# Swapping residues in a minibinder against a threonyl-tRNA synthetase editing domain

The target is a threonyl-tRNA synthetase editing domain-containing protein from the TACK group.

Target sequence: MRILLIHAEKFWWKVTKPVRIPIRDEITSENSEGEFENVLVAFTCVEADDEENFEEKCMKAVESIIEVSSRIGVKSVIIYPYAHLSNKLGGLETTIKILRIITTILSEKGLKVKQSPFGYYKEFILHCKGHPLSESLRVI

Starting binder: GKKIELEFSSNEAAAKFLLLLAEYREKYGKSSEEEIEIIIYGRDKNDPESAKKVYEEFKKIFGLN

The two are predicted to dock like this:
């Protein structure tokens, strides 16, 4: 699993069209477009090897996100599916499952969490804060 | 600090840049007080000229000329 963590002054996404795949997250007026300020954006790619021991992988992802959230002092997190981070993509069902588990656990731990929908082409605007802790990559 | 605006016409190019930026931060940014504000547009277009321009600007910004 690859998670690219970015502290953003502002982050916006908009769904443009569905990917031609058999399973996707449901799209609503609430998740087809989003605009956020002072957030930690987690660009997340679930990989093929994450299917084995997915519970442990999810906990490691949660721990990594909380560590950075604590360091930068931000409790708002965006889980943004981003397949372009790897050439070793996980299965569709496993990806949807892992992203939902990570989102759920982060919310239970007191963070304000929003997940961008999986299975869609999207555009984004990312305004990086640019401080020394604002960008990091976690390989799990 | 510096402010930079980058428009990537493909998400593949945007991902490559973001990965390089994280690598740069790992190598240099933890010891630097300099803030570099970057605005990144990830578009759903396939335009090689946009990616080339952005790579050249990245080299200038990070002293890779």

All structures and binding effects here are predicted, and none has been measured.

## Design 1: E35V and E37D

Against the starting design, E35V with E37D likely loses on binding, by a lot. Both positions lie on the binder's second strand, where E35 rests against target G130 and H131, and E37 hydrogen-bonds to target H127. The variant has no reliable bound structure. Aspartate may be too short for that bond, though valine's loss of charge could matter too.

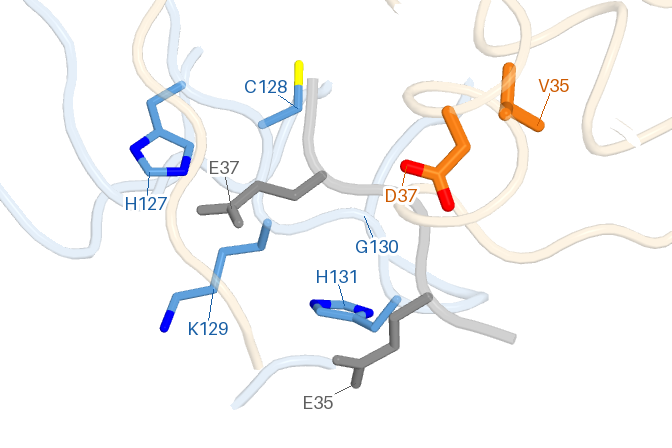
E35V and E37D overlaid on the earlier pose near target H127, G130 and H131, with old side chains gray, new ones orange and target residues blue. Throughout, dashed lines are the polar contacts of just the one model drawn; the text counts only contacts that most of the models share.

## Design 2: K2R and R43K

If K2R and R43K are introduced, predicted binding stays about the same. Binder position 2 has no stable contact either way. Loop residue R43 forms a salt bridge with target E123, which lysine only grazes, so that bridge seems dispensable. The start remains the running best.

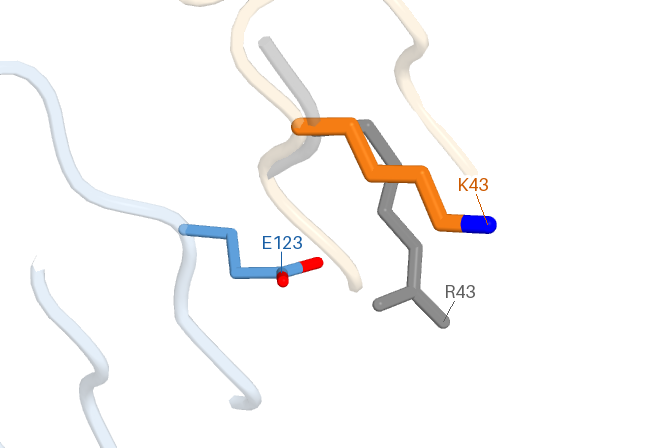
R43K beside target E123.

## Design 3: R25V and Y41F

The R25V, Y41F variant is predicted to bind more weakly than the running best. R25, on the binder's first helix, hydrogen-bonds to the backbone of target G130 and forms a salt bridge with E135. Valine can do neither, and new contacts elsewhere apparently don't compensate. F41 keeps tyrosine's contact with target I125, making R25V the likelier cause.

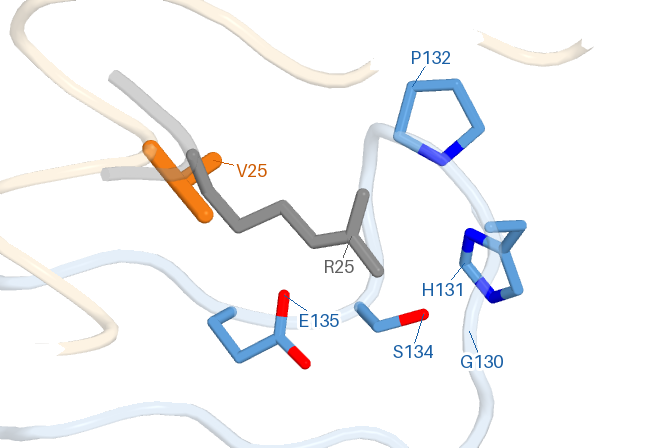
R25V near target G130, P132 and E135.

## Design 4: R25F and E35S

When R25F and E35S enter the running best, predicted binding declines, and the binder's placement becomes uncertain. Phenylalanine offers bulk but no charge to pair with target E135, while serine may be too small to cover target G130 and H131.

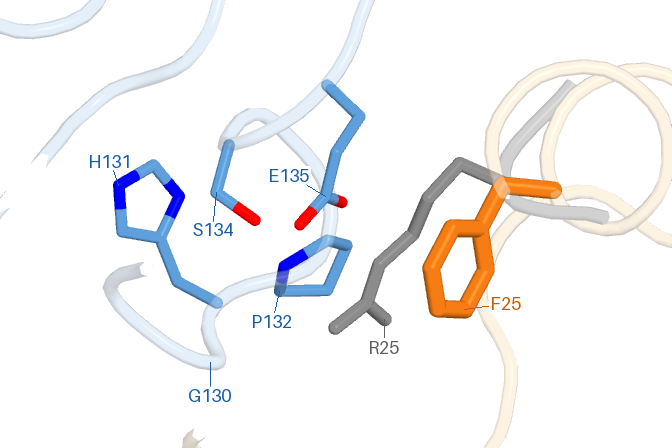
R25F near target G130, H131 and E135.

## Design 5: L18K and K30L

Against the running best, L18K with K30L likely loses heavily, and no convincing complex emerges. Helix residue L18 sits against target L4, whereas loop residue K30 only brushes target P132. Putting a charge into a hydrophobic contact is the more plausible problem.

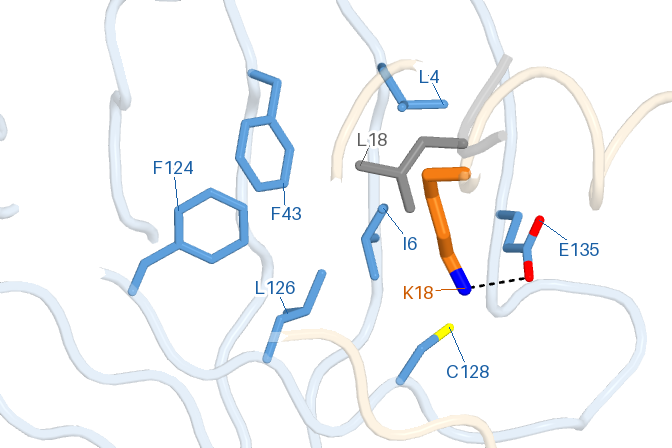
L18K among target L4, I6, F43 and L126.

## Design 6: I40N and R43A

If I40N and R43A are introduced, predicted binding improves greatly, and the binder shifts on the target. Strand residue I40 pairs its backbone with target L126, but N40 pairs with F124. Binder S32 gains a backbone bond to target G130, while helix residues L18 and A22 gain contacts with target F43 and E135, respectively. The losses include R43's salt bridge and the backbone bonds from binder A15 to target Y82 and binder I38 to target C128.

The strand appears to slide into a new register that seats the helix better, though neither swap can be credited alone. Both carry forward in the new running best.

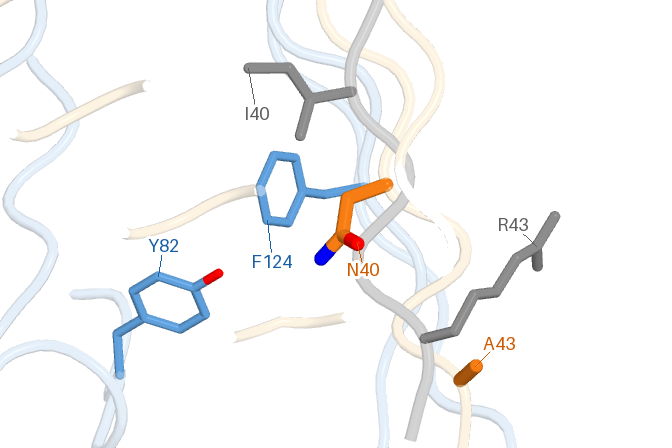
I40N and R43A near target Y82 and F124, with the old binder overlaid on the new pose.

## Design 7: L19Y and D44M

The L19Y, D44M variant is expected to bind more weakly than the running best. On the helix, Y19 keeps leucine's contacts with target L85 and L137 and adds hydrogen bonds to target R2 and the L85 backbone. Loop residue M44 settles against target Y121. These gains don't explain the decline, although binder L18 losing target L126 may contribute.

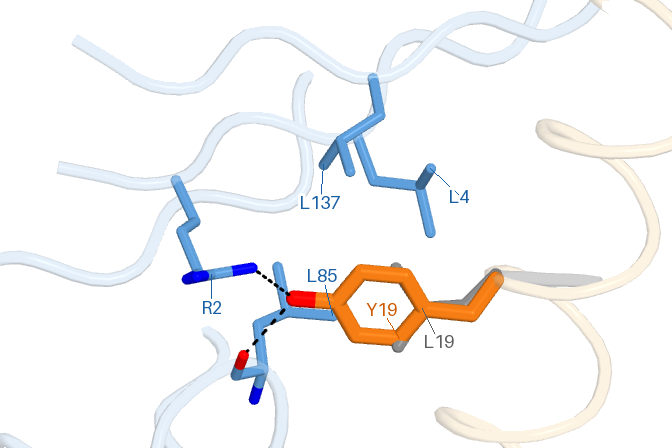
L19Y among target R2, L4, L85 and L137.

## Design 8: A22E and S32L

When A22E and S32L are introduced, predicted binding falls sharply, with no dependable pose. Helix residue A22 lies against target E135 and S136, where glutamate would probably bring crowding and charge repulsion. Leucine might also reshape the loop through which binder S32 bonds to target G130.

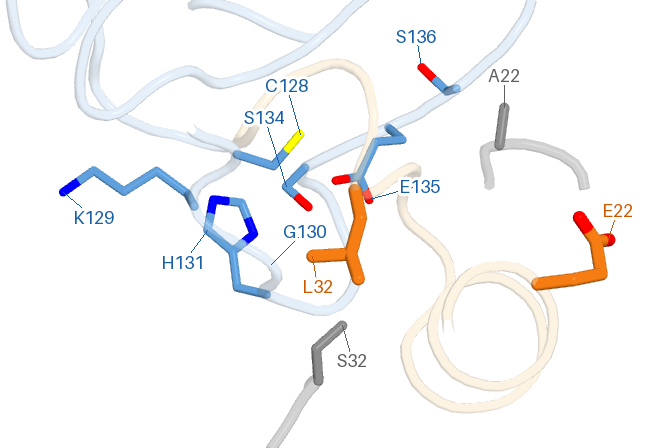
A22E and S32L overlaid on the earlier pose near target G130, E135 and S136.

## Design 9: E12L and A22P

Against the running best, E12L with A22P likely loses by a wide margin, leaving the complex unresolved. Binder E12 hardly reaches target H84, so suspicion falls on proline. It lacks the backbone NH a helix needs and could distort the stretch facing target E135 and S136.

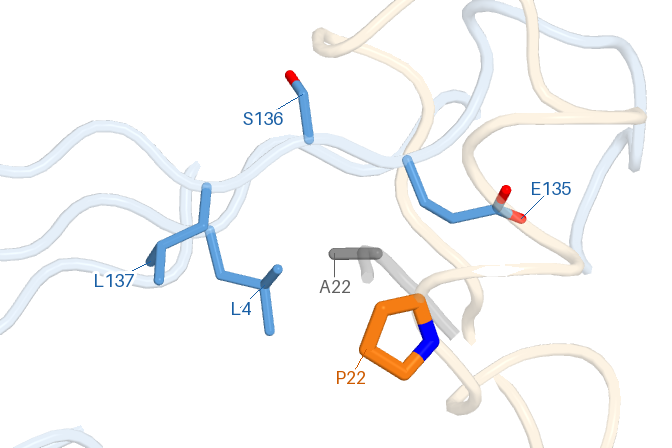
A22P overlaid on the earlier pose near target E135 and S136.

## Design 10: A14V and Y41T

If A14V and Y41T are introduced, binding is expected to improve. Helix residue A14 only skims target Y82 and F124, while the larger valine packs against the F124 ring. Loop position 41 stays marginal either way. Elsewhere, binder E35 gains a hydrogen bond to target H127, and binder A15 loses its packing with target Y82. Filling a hydrophobic gap is a reasonable explanation, though A14V isn't tested alone. This becomes the running best.

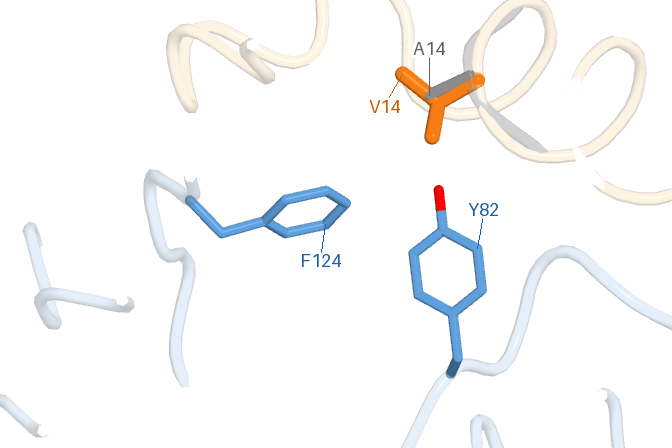
A14V beside target Y82 and F124.

## Design 11: L18V and E35A

The L18V, E35A variant is predicted to bind far more weakly than the running best and cannot be placed reliably. Binder L18 now reaches target L4, F43 and L126, a cluster that the shorter valine probably underfills. Alanine also cannot make E35's hydrogen bond to target H127.

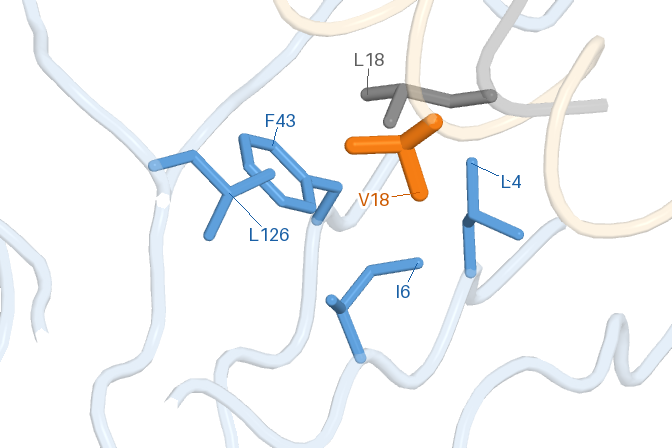
L18V overlaid on the earlier pose among target L4, F43 and L126.

## Design 12: K30P and E35W

When K30P and E35W enter the running best, modelled binding drops steeply, with no clear docking arrangement. K30 makes little contact, but proline could constrain its loop. Tryptophan may be too bulky where binder E35 meets target H127.

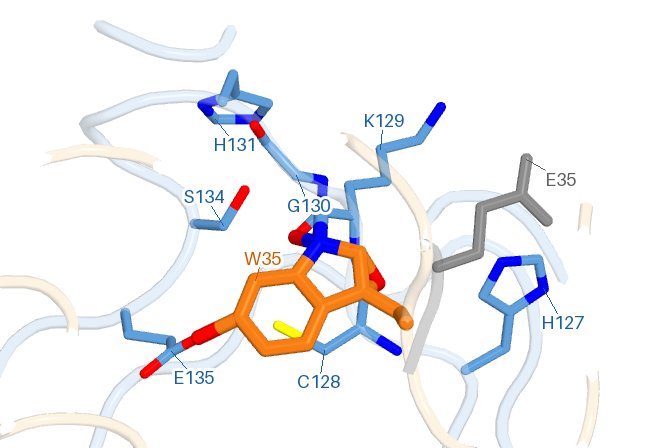
E35W near target H127, C128 and G130.

## Design 13: E35L and E37R

Against the running best, E35L with E37R likely loses badly. Leucine cannot keep the side-chain bond to target H127, and arginine reverses the charge lying across target I125 and H127. Without a trustworthy structure, either remains a possible cause.

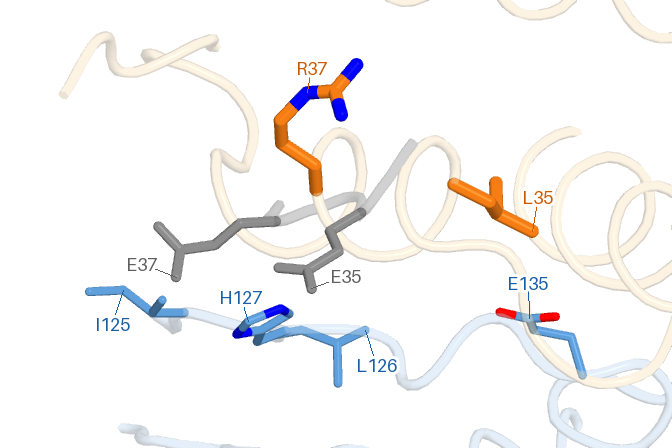
E35L and E37R overlaid on the earlier pose near target I125 and H127.

## Design 14: V14A and R25Q

If V14A and R25Q are introduced, predicted binding weakens greatly. Alanine gives up the packing against target F124. Glutamine, shorter than arginine and neutral, loses both the salt bridge to target E135 and the hydrogen bond to G130. Binder S32 also loses its bond to G130. Loosening both ends of the helix's contact face probably outweighs the gains at target Y82 and H131.

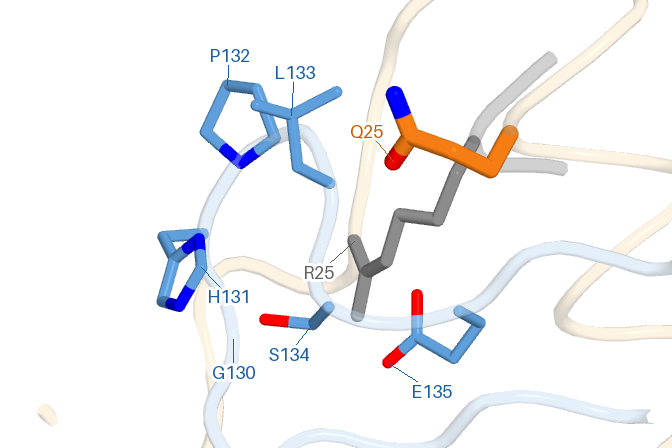
R25Q near target G130, P132 and E135.

## Design 15: A15S and R25E

The A15S, R25E variant is expected to bind much more weakly than the running best, and its pose is uncertain. Glutamate would face target E135 with a like charge, plausibly turning attraction into repulsion. Serine adds polarity where helix residue A15 touches target H84.

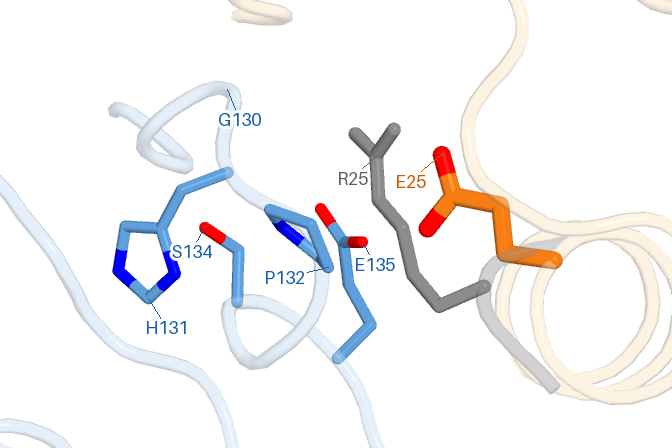
R25E near target G130, P132 and E135.

## Design 16: S32L and I38V

When S32L and I38V are introduced, computed binding declines severely, without a credible complex. Binder S32 and I38 bond through their backbones to target G130 and L126, respectively, so the contacts don't directly explain this. The new side chains may alter the loop's shape or the binder's own packing.

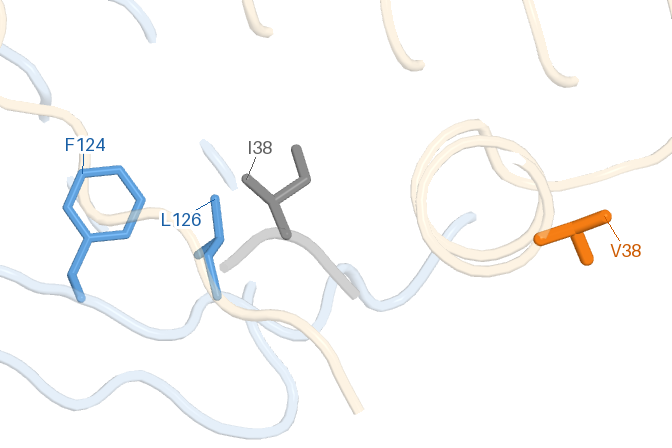
I38V overlaid on the earlier pose near target F124 and L126.

## Design 17: L19Y and S32L

Against the running best, L19Y with S32L likely loses by a lot, with no settled pose. Tyrosine may crowd the site that binder L19 fills among target L4, L85 and L137. However, L19Y still docks in design 7, whereas no S32L variant docks reliably, which suggests the loop swap contributes.

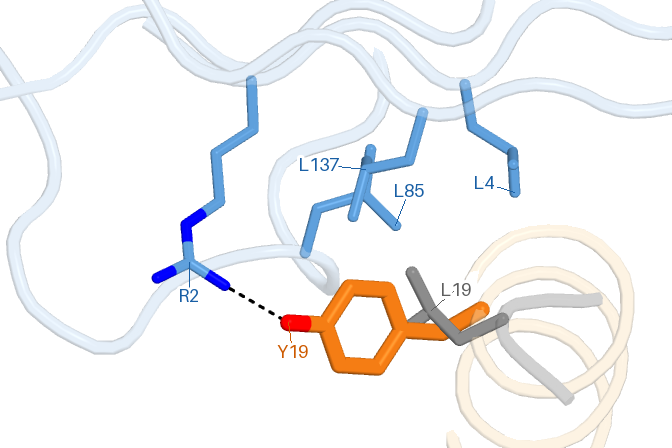
L19Y beside target L4, L85 and L137.

## Design 18: R25N and S31L

If R25N and S31L are introduced, predicted binding weakens markedly, and the binder's position is unclear. Loop residue S31 only brushes target G130 through P132. Asparagine seems the bigger liability, lacking arginine's reach to target G130 and its charge for E135.

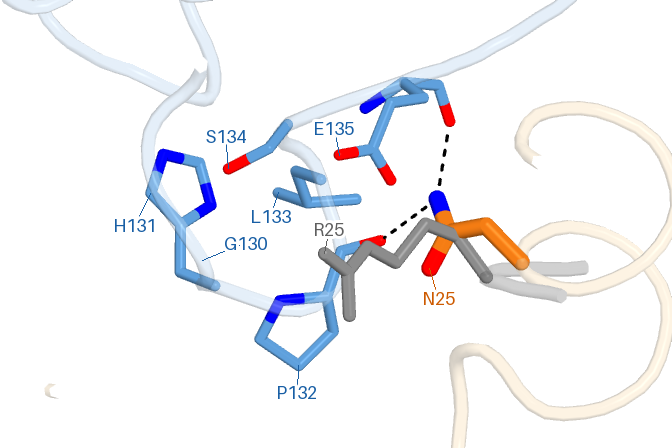
R25N near target G130, P132 and E135.

## What this target wants from a binder

The overall best is design 10, carrying A14V, I40N, Y41T and R43A. It is predicted to bind far better than the start, with a confidently modelled interface.

Final binder: GKKIELEFSSNEAVAKFLLLLAEYREKYGKSSEEEIEIINTGADKNDPESAKKVYEEFKKIFGLN

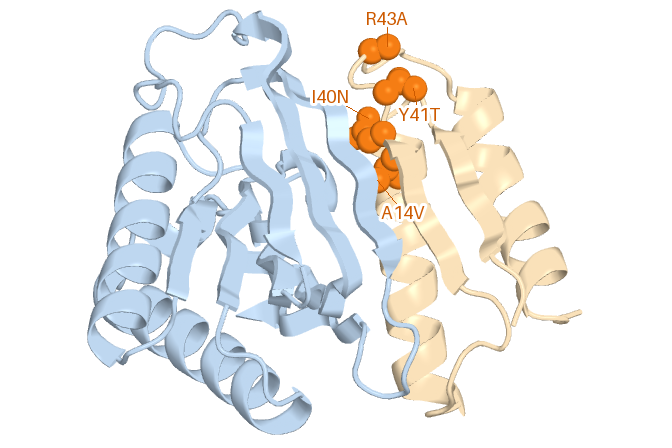
The final complex, with the target pale blue, the binder pale orange and side chains that differ from the start as orange spheres.

The predictions favor a helix with well-fitted hydrophobic side chains: binder V14 against target F124, L18 against target L4, F43 and L126, and L19 against target L4, L85 and L137. Small alanines suit binder positions 15 and 22. Polar contacts flank this face, with binder N11 bonding to target Y82 and the long, positive R25 joining target G130 and E135.

Alongside the helix, they favor backbone pairing of binder I36, I38 and N40 with target C128, L126 and F124, respectively. Binder S32 bonds to target G130, and binder E35 and E37 lie against target H127. A salt bridge to target E123 appears unnecessary.

Because the swaps come in pairs, individual blame is tentative. Still, the predictions argue against replacing binder R25 or E35, shortening or charging L18, and placing tyrosine at 19, glutamate or proline at 22, or leucine at 32.